Biochemist: The target is a Pseudomonadota protein containing a 3-octaprenyl-4-hydroxybenzoate carboxy-lyase-like C-terminal domain: MAVVSIKKQYAGHAKRVMFGIWSFLRQFMYTKFIIVVDDDIDVRDWKEVVWAIATRVDPVRDTLLVENTPIDYLDFASPVSGLGGKMGLDATNKWPGEAQREWGTPIVMDAAVKAKVDGMWGELGL

The starting design is a 73-residue minibinder: HRLVREVELENQSMAEVVELAFDRAYDEFGEDIKPLPLIRDTDDELVIWLYTNNGEIEIVISADGSTIRIYRN

The two are predicted to dock like this:
Amino acid sequence: MAVVSIKKQYAGHAKRVMFGIWSFLRQFMYTKFIIVVDDDIDVRDWKEVVWAIATRVDPVRDTLLVENTPIDYLDFASPVSGLGGKMGLDATNKWPGEAQREWGTPIVMDAAVKAKVDGMWGELGL
Amino acid sequence: HRLVREVELENQSMAEVVELAFDRAYDEFGEDIKPLPLIRDTDDELVIWLYTNNGEIEIVISADGSTIRIYRN
Repeated sequence: MAVVSIKKQYAGHAKRVMFGIWSFLRQFMYTKFIIVVDDDIDVRDWKEVVWAIATRVDPVRDTLLVENTPIDYLDFASPVSGLGGKMGLDATNKWPGEAQREWGTPIVMDAAVKAKVDGMWGELGL
Repeated sequence: HRLVREVELENQSMAEVVELAFDRAYDEFGEDIKPLPLIRDTDDELVIWLYTNNGEIEIVISADGSTIRIYRN
């Protein structure tokens, strides 16, 4: 699985990144999952990544599923040896043309929100 | 944060530079790199974090693709 933060520059940028990684980077040939987030997300902090998924993703709109892709033949989760599905998740803020409704003020995890989310994780024991 | 390797390049695509950066990271740290790369793409640099049993590896590629720096954090 790979998590990628980008400085988003156009509608559909996250999907272009997914296709670029899968098609042109041999180290990602067997990578089943790619999550793309905006540059306001620290990819090294899983609580921030989960926050971006929870607040910025519509599962139907923002999920890319592709079948019959190259998978490591030692990956027993694959439906057949050497072939399986890949999933891309666009967890970026949506731009005009990417959403049917107007995207409001960009969702940004500021320092105060991050501190509250981190405290909530500690209280939940997760 | 320790610089382990530095490479200077000319006239390479970013895809070729990233593939070379991974090759150099595997040369230095072997095959214990976990399958969970974390990537930050910025105007100035592309940063890749890789994880091993012995800690974090940081790969820094300049935005023009001219330099690769590999650190052990």

Where do they meet?

Structural biologist: The binder's second strand and adjoining loop pair with the backbone of target M1, V3 and S5. Its first helix lies against target loop residues L25 to F28, and its sheet covers target V43 and R44. None of these binders has been made or assayed; structures and outcomes alike are predictions.

Biochemist: The first trial is V18A/E19K/R40Y. Binder V18 contacts target L25, E19 meets target L25 to Q27 and salt-bridges R26, and R40 grazes target S5 and D39. Is this bad news for binding?

Structural biologist: Yes, predicted binding suffers badly, and no reliable pose emerges. Lysine may repel target R26, but the swaps cannot be judged separately.

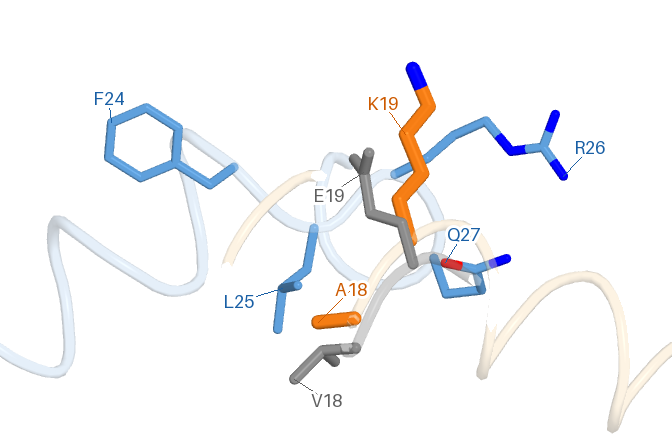
E19K and V18A near target F24 to Q27, with old side chains gray, new ones orange and target residues blue. Only one of the repeated predictions is pictured each time, with dashes for its possible hydrogen bonds; the description keeps to bonds found in a majority of the models.

Biochemist: Binder A15 brushes target F24 and L25, D43 salt-bridges target K7, and W49 covers target V43 and R44. Does A15G/D43S/W49K reduce the hold?

Structural biologist: Yes, the modelled hold is greatly reduced, with no dependable placement. Plausibly glycine loosens the helix, serine forfeits the charge pair, or lysine repels target R44.

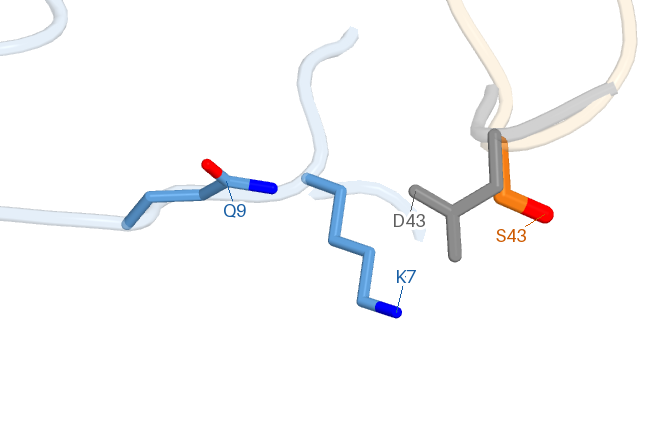
D43S near target K7 and Q9, with the variant laid onto the earlier pose.

Biochemist: On the binder's helix, F22 rests against target Q27 and F28. Is F22L predicted to bind more strongly?

Structural biologist: No, it appears comparable. Leucine also reaches target L25, and binder D23 and Y26 engage target Q27. But binder E19 loses its hydrogen bond to target R26, and binder I39 leaves target F28, so the changes may cancel.

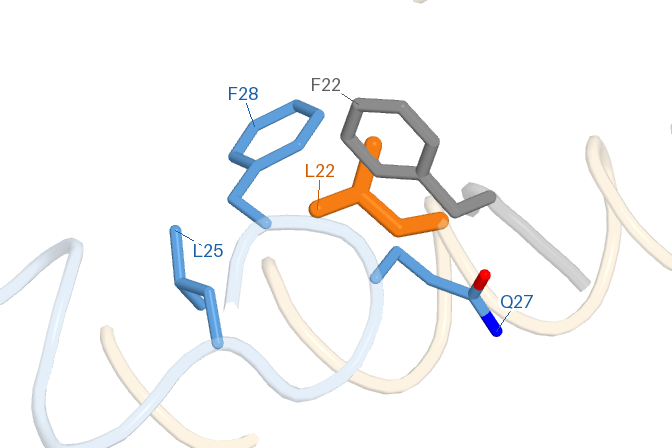
F22L beside target L25, Q27 and F28.

Biochemist: E19N replaces a salt-bridge partner of target R26. Is that bad for binding?

Structural biologist: No, the prediction is neutral. Asparagine hydrogen-bonds to the backbone of target F24 and R26, perhaps offsetting the lost salt bridge and target Q27 contacts. The starting design remains the running best.

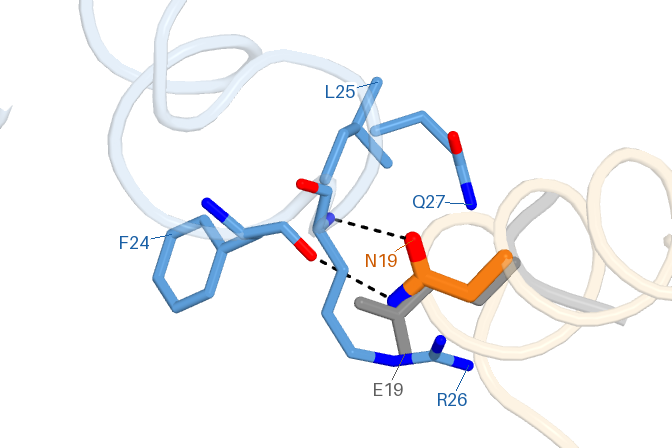
E19N beside target F24 to Q27.

Biochemist: Binder L38 sits against target V3, V43 and R44. I39 pairs with the target strand and contacts its V4 and F28, while Y51 skims target R44. Does L38I/I39S/Y51F loosen the grip?

Structural biologist: Yes, the predicted grip is far weaker, and the pose becomes uncertain. Serine may strip hydrophobic support from the strand pairing, though its effect is not isolated.

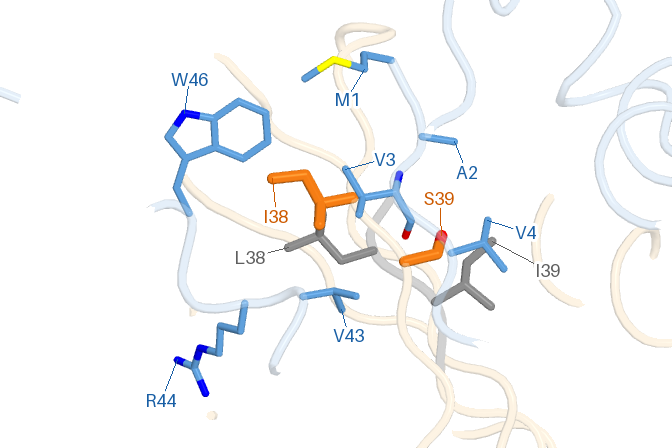
I39S and L38I near target M1 to V4, V43, R44 and W46.

Biochemist: Binder V18 meets target L25, F22 meets target Q27 and F28, and P37 touches target A2 and F28 while pairing with V3. Is V18I/F22L/P37A expected to bind more strongly?

Structural biologist: Yes, it appears stronger and becomes the running best. A37 adds a backbone hydrogen bond to target M1, plausibly through the amide hydrogen that proline lacks. I18 and L22 contact target L25, and binder D23 and Y26 engage target Q27. F22L alone is neutral, so the gain probably needs one or both of the other swaps.

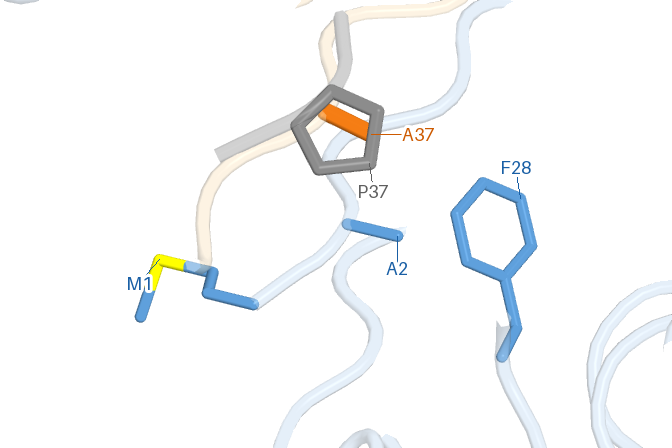
P37A beside target M1, A2 and F28.

Biochemist: In that design, A15 grazes target L25, A37 contacts target F28, and L38 meets target V3, V43 and R44. Is A15L/A37L/L38Y bad news?

Structural biologist: Yes, computed binding suffers. L15 settles against target G20, F24 and L25, L37 adds target A2, and Y38 hydrogen-bonds to target W46. Binder D23 loses its bond to target Q27, but contacts mostly grow and do not explain the decline.

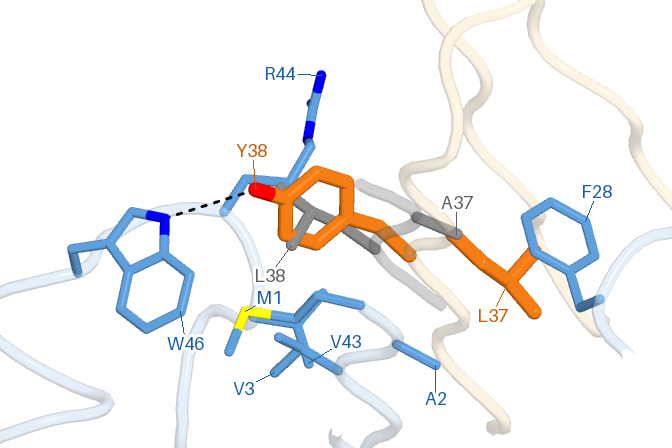
A37L and L38Y near target M1 to V3, F28, V43, R44 and W46.

Biochemist: Binder E19 now only salt-bridges target R26, Y26 leans on target Q27, and A37 lies against target F28. Does E19G/Y26V/A37Y weaken the hold?

Structural biologist: No, the predicted hold is about the same. V26 loses target Q27, but G19's backbone bonds to it, and Y37 keeps the strand pairing while adding target A2. These gains may balance the losses, including the salt bridge.

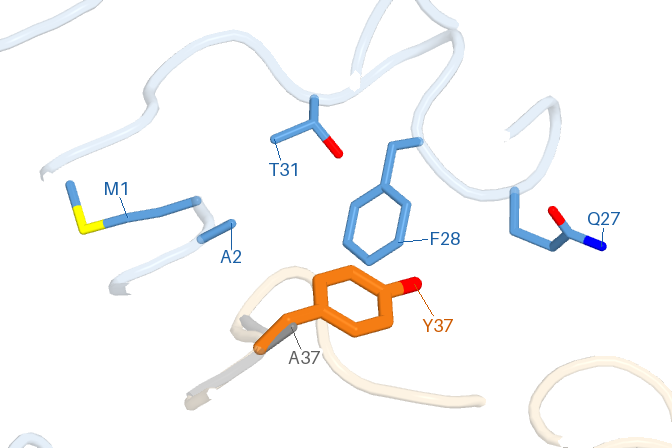
A37Y near target M1, A2, Q27, F28 and T31.

Biochemist: Is E19N, again removing that salt bridge to target R26, predicted to strengthen this running best?

Structural biologist: Yes, it appears to bind more strongly, and the swap is carried forward. N19 again bonds to the backbone of target F24 and R26 and nestles against L25 and R26, although binder L22 leaves target L25. Glutamate does less here than in the starting design, which may be why the same swap now pays.

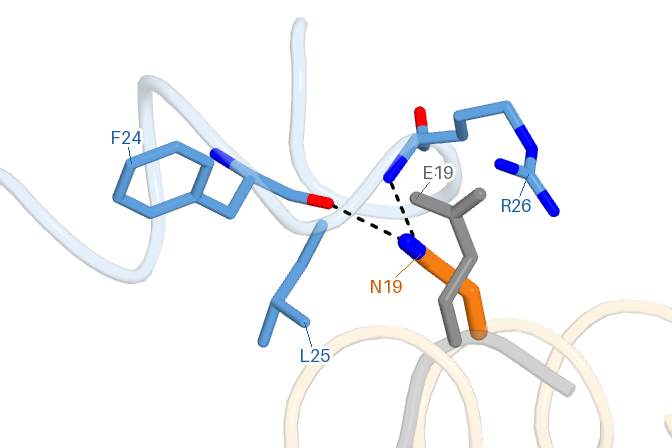
E19N beside target F24, L25 and R26.

Biochemist: Binder D41 pairs with the backbone of target S5, while Q12 and V60 make no lasting contact. Does Q12E/D41I/V60I hurt binding?

Structural biologist: No, it is predicted to be neutral. I41 keeps the pairing and adds contact with target V4, while the others stay uninvolved. The backbone probably matters most here.

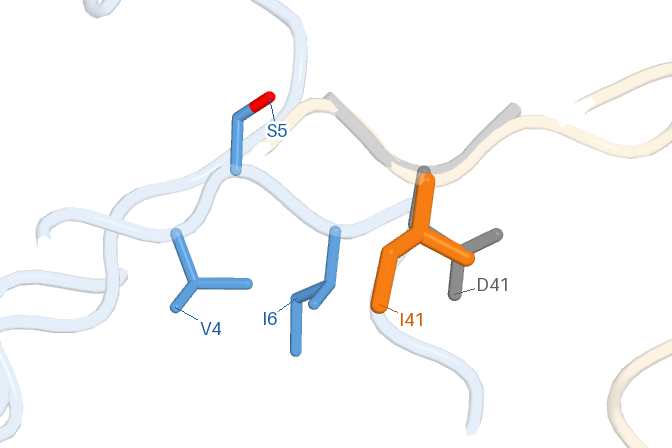
D41I beside target V4, S5 and I6.

Biochemist: L46, in the binder's third strand, has no stable target partner. Does L46I reduce the hold?

Structural biologist: No, the modelled hold is unaffected, probably because isoleucine finds no partner either.

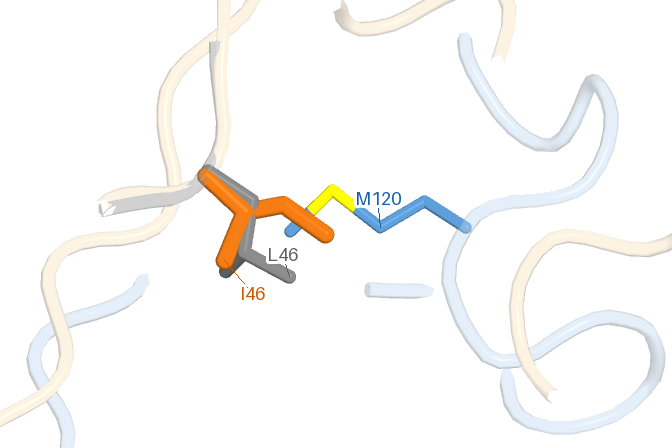
L46I near target M120, with the old binder laid onto the new pose.

Biochemist: Binder E28 is on the helix, off the interface. Is E28R predicted to bind more tightly?

Structural biologist: No, it appears comparable. Arginine also stays clear, presumably too distant for the charge reversal to matter.

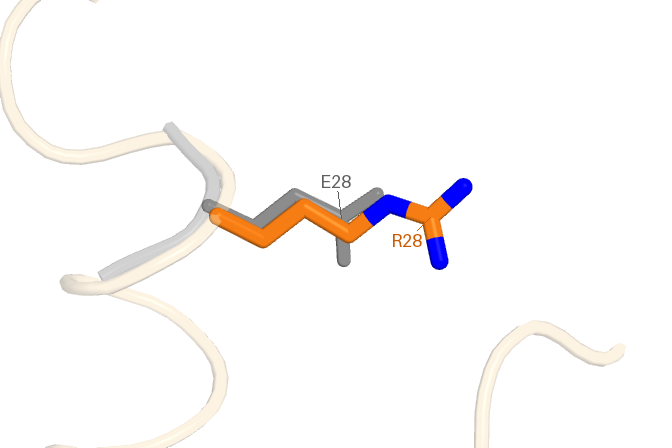
E28R, with no target residue close enough to draw.

Biochemist: Its neighbor F29 also lacks a target contact. Is F29Y bad news?

Structural biologist: No, the prediction is neutral. The added hydroxyl apparently finds nothing on the target to bond with.

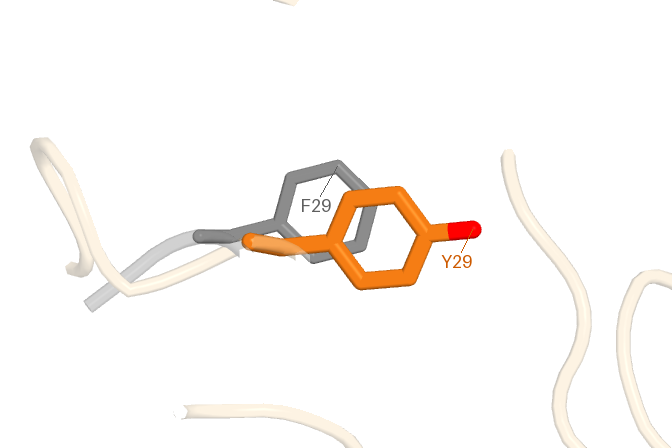
F29Y, with no target residue within drawing range.

Biochemist: Binder A15 lightly touches target F24 and L25. Does A15E loosen the grip?

Structural biologist: No, the computed grip is similar. Glutamate only skims the same residues, so its charge may stay in water. Binder I39 gains a backbone bond to target S5 without evident benefit.

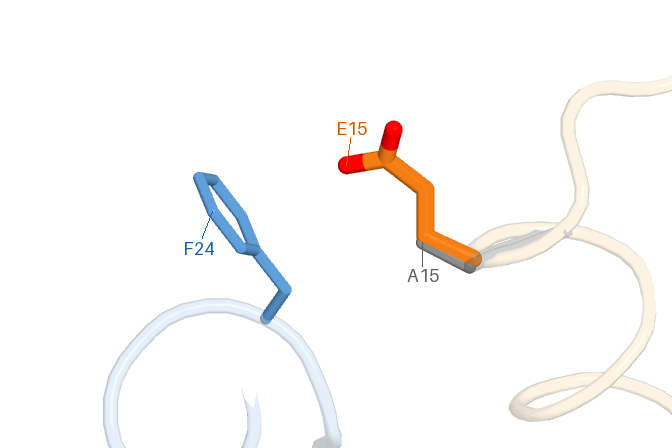
A15E beside target F24.

Biochemist: S13, in a binder loop, makes no persistent target contact. Is S13T expected to bind more strongly?

Structural biologist: No, it looks comparable, likely because threonine also stays outside the interface.

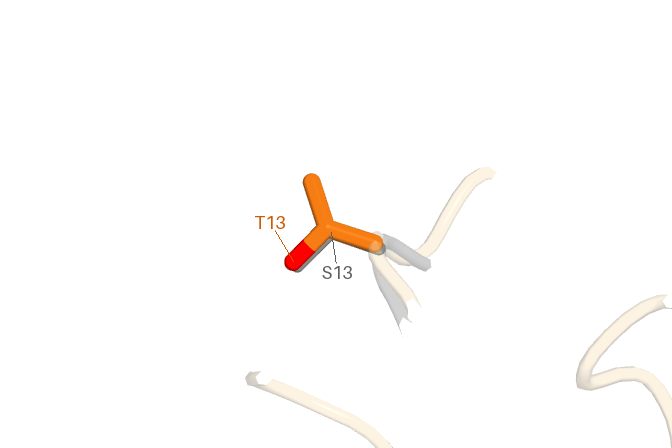
S13T, with no target residue near enough to show.

Biochemist: Binder A15 brushes target F24 and L25, Y26 rests on target Q27, and L36 on target M1. Is A15F/Y26R/L36R bad for binding?

Structural biologist: Yes, predicted binding falls sharply. F15 presses against target G20, F24 and L25, but both arginines scarcely reach the old partners. Lost packing or crowding at binder position 15 could be responsible.

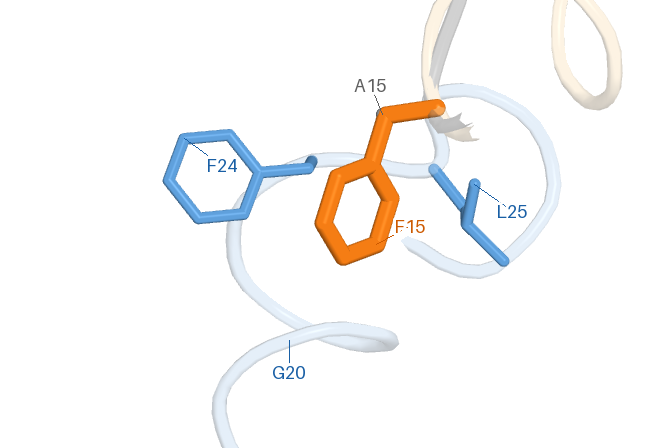
A15F beside target G20, F24 and L25.

Biochemist: Binder N19 bonds to the backbone of target F24 and R26, A37 contacts target F28, and L38 meets target V3, V43 and R44. Does N19W/A37L/L38M reduce the hold?

Structural biologist: Yes, the expected hold is much weaker. W19 lies against target R26 and Q27 without asparagine's bonds, and binder D23 loses its bond to target Q27. L37 adds target A2, while M38 trades target R44 for W46. The lost hydrogen bonds are one plausible cause.

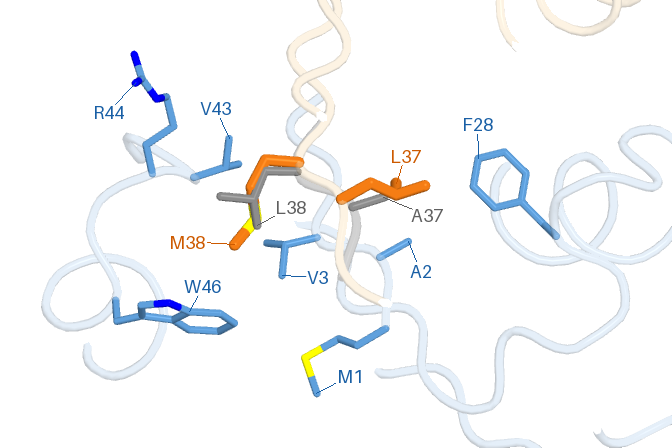
A37L and L38M near target M1 to V3, F28, V43, R44 and W46.

Biochemist: N19I/A37V/W49L changes the same loop-binding asparagine and strand-pairing alanine, plus the tryptophan over target V43 and R44. Is it predicted to bind more strongly?

Structural biologist: No, it appears far weaker. I19 merely grazes the target, L49 loses target V43, and binder I39 leaves target F28, although V37 adds target A2. Losing hydrogen bonds and packing together may explain it.

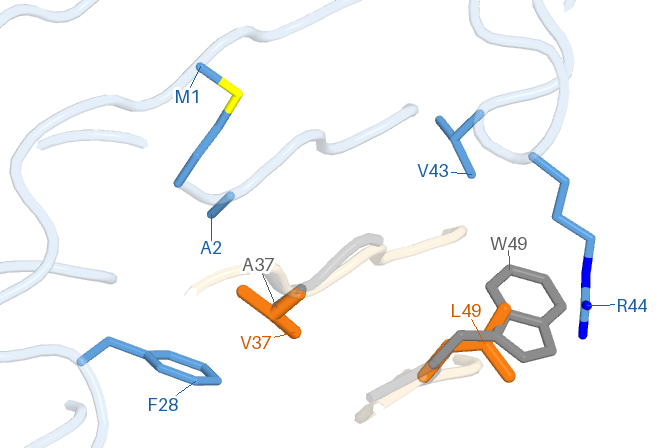
A37V and W49L near target M1, A2, F28, V43 and R44.

Biochemist: Which design is best overall?

Structural biologist: The one carrying V18I/E19N/F22L/P37A. Its interface is confidently modelled, and its predicted binding is far better than the starting design's: HRLVREVELENQSMAEVINLALDRAYDEFGEDIKPLALIRDTDDELVIWLYTNNGEIEIVISADGSTIRIYRN

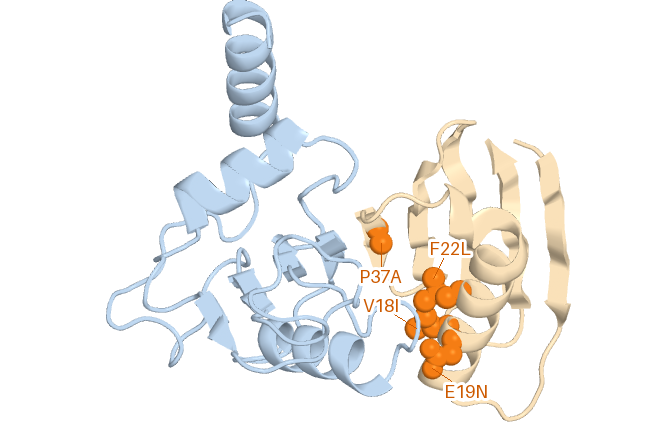
The final complex, with the target pale blue, the binder pale orange and side chains that differ from the start as orange spheres.

Biochemist: So what does this target want from a binder?

Structural biologist: The predictions favor backbone pairing from binder P35, A37, I39 and D41 to target M1, V3 and S5, with a hydrogen-bond-donating backbone at 37, as in alanine. Hydrophobic side chains flank that seam: L36 on target M1, I39 on target V4 and F28, and L38 and W49 on target V43 and R44.

Along the binder's helix, they favor aliphatic I18 and L22 against target L25 and F28, a small polar N19 bonding to the target backbone, and Y26 on target Q27. Acidic binder residues D23, D43 and E56 meet target R26, K7 and R44 respectively.

They disfavor designs that replace binder L38 or W49, make 36 or 39 polar, put large hydrophobic residues at 15, or put lysine, tryptophan or isoleucine at 19, though each warning comes from combined swaps. Swaps away from the interface change little, and extra contacts alone do not ensure better predicted binding.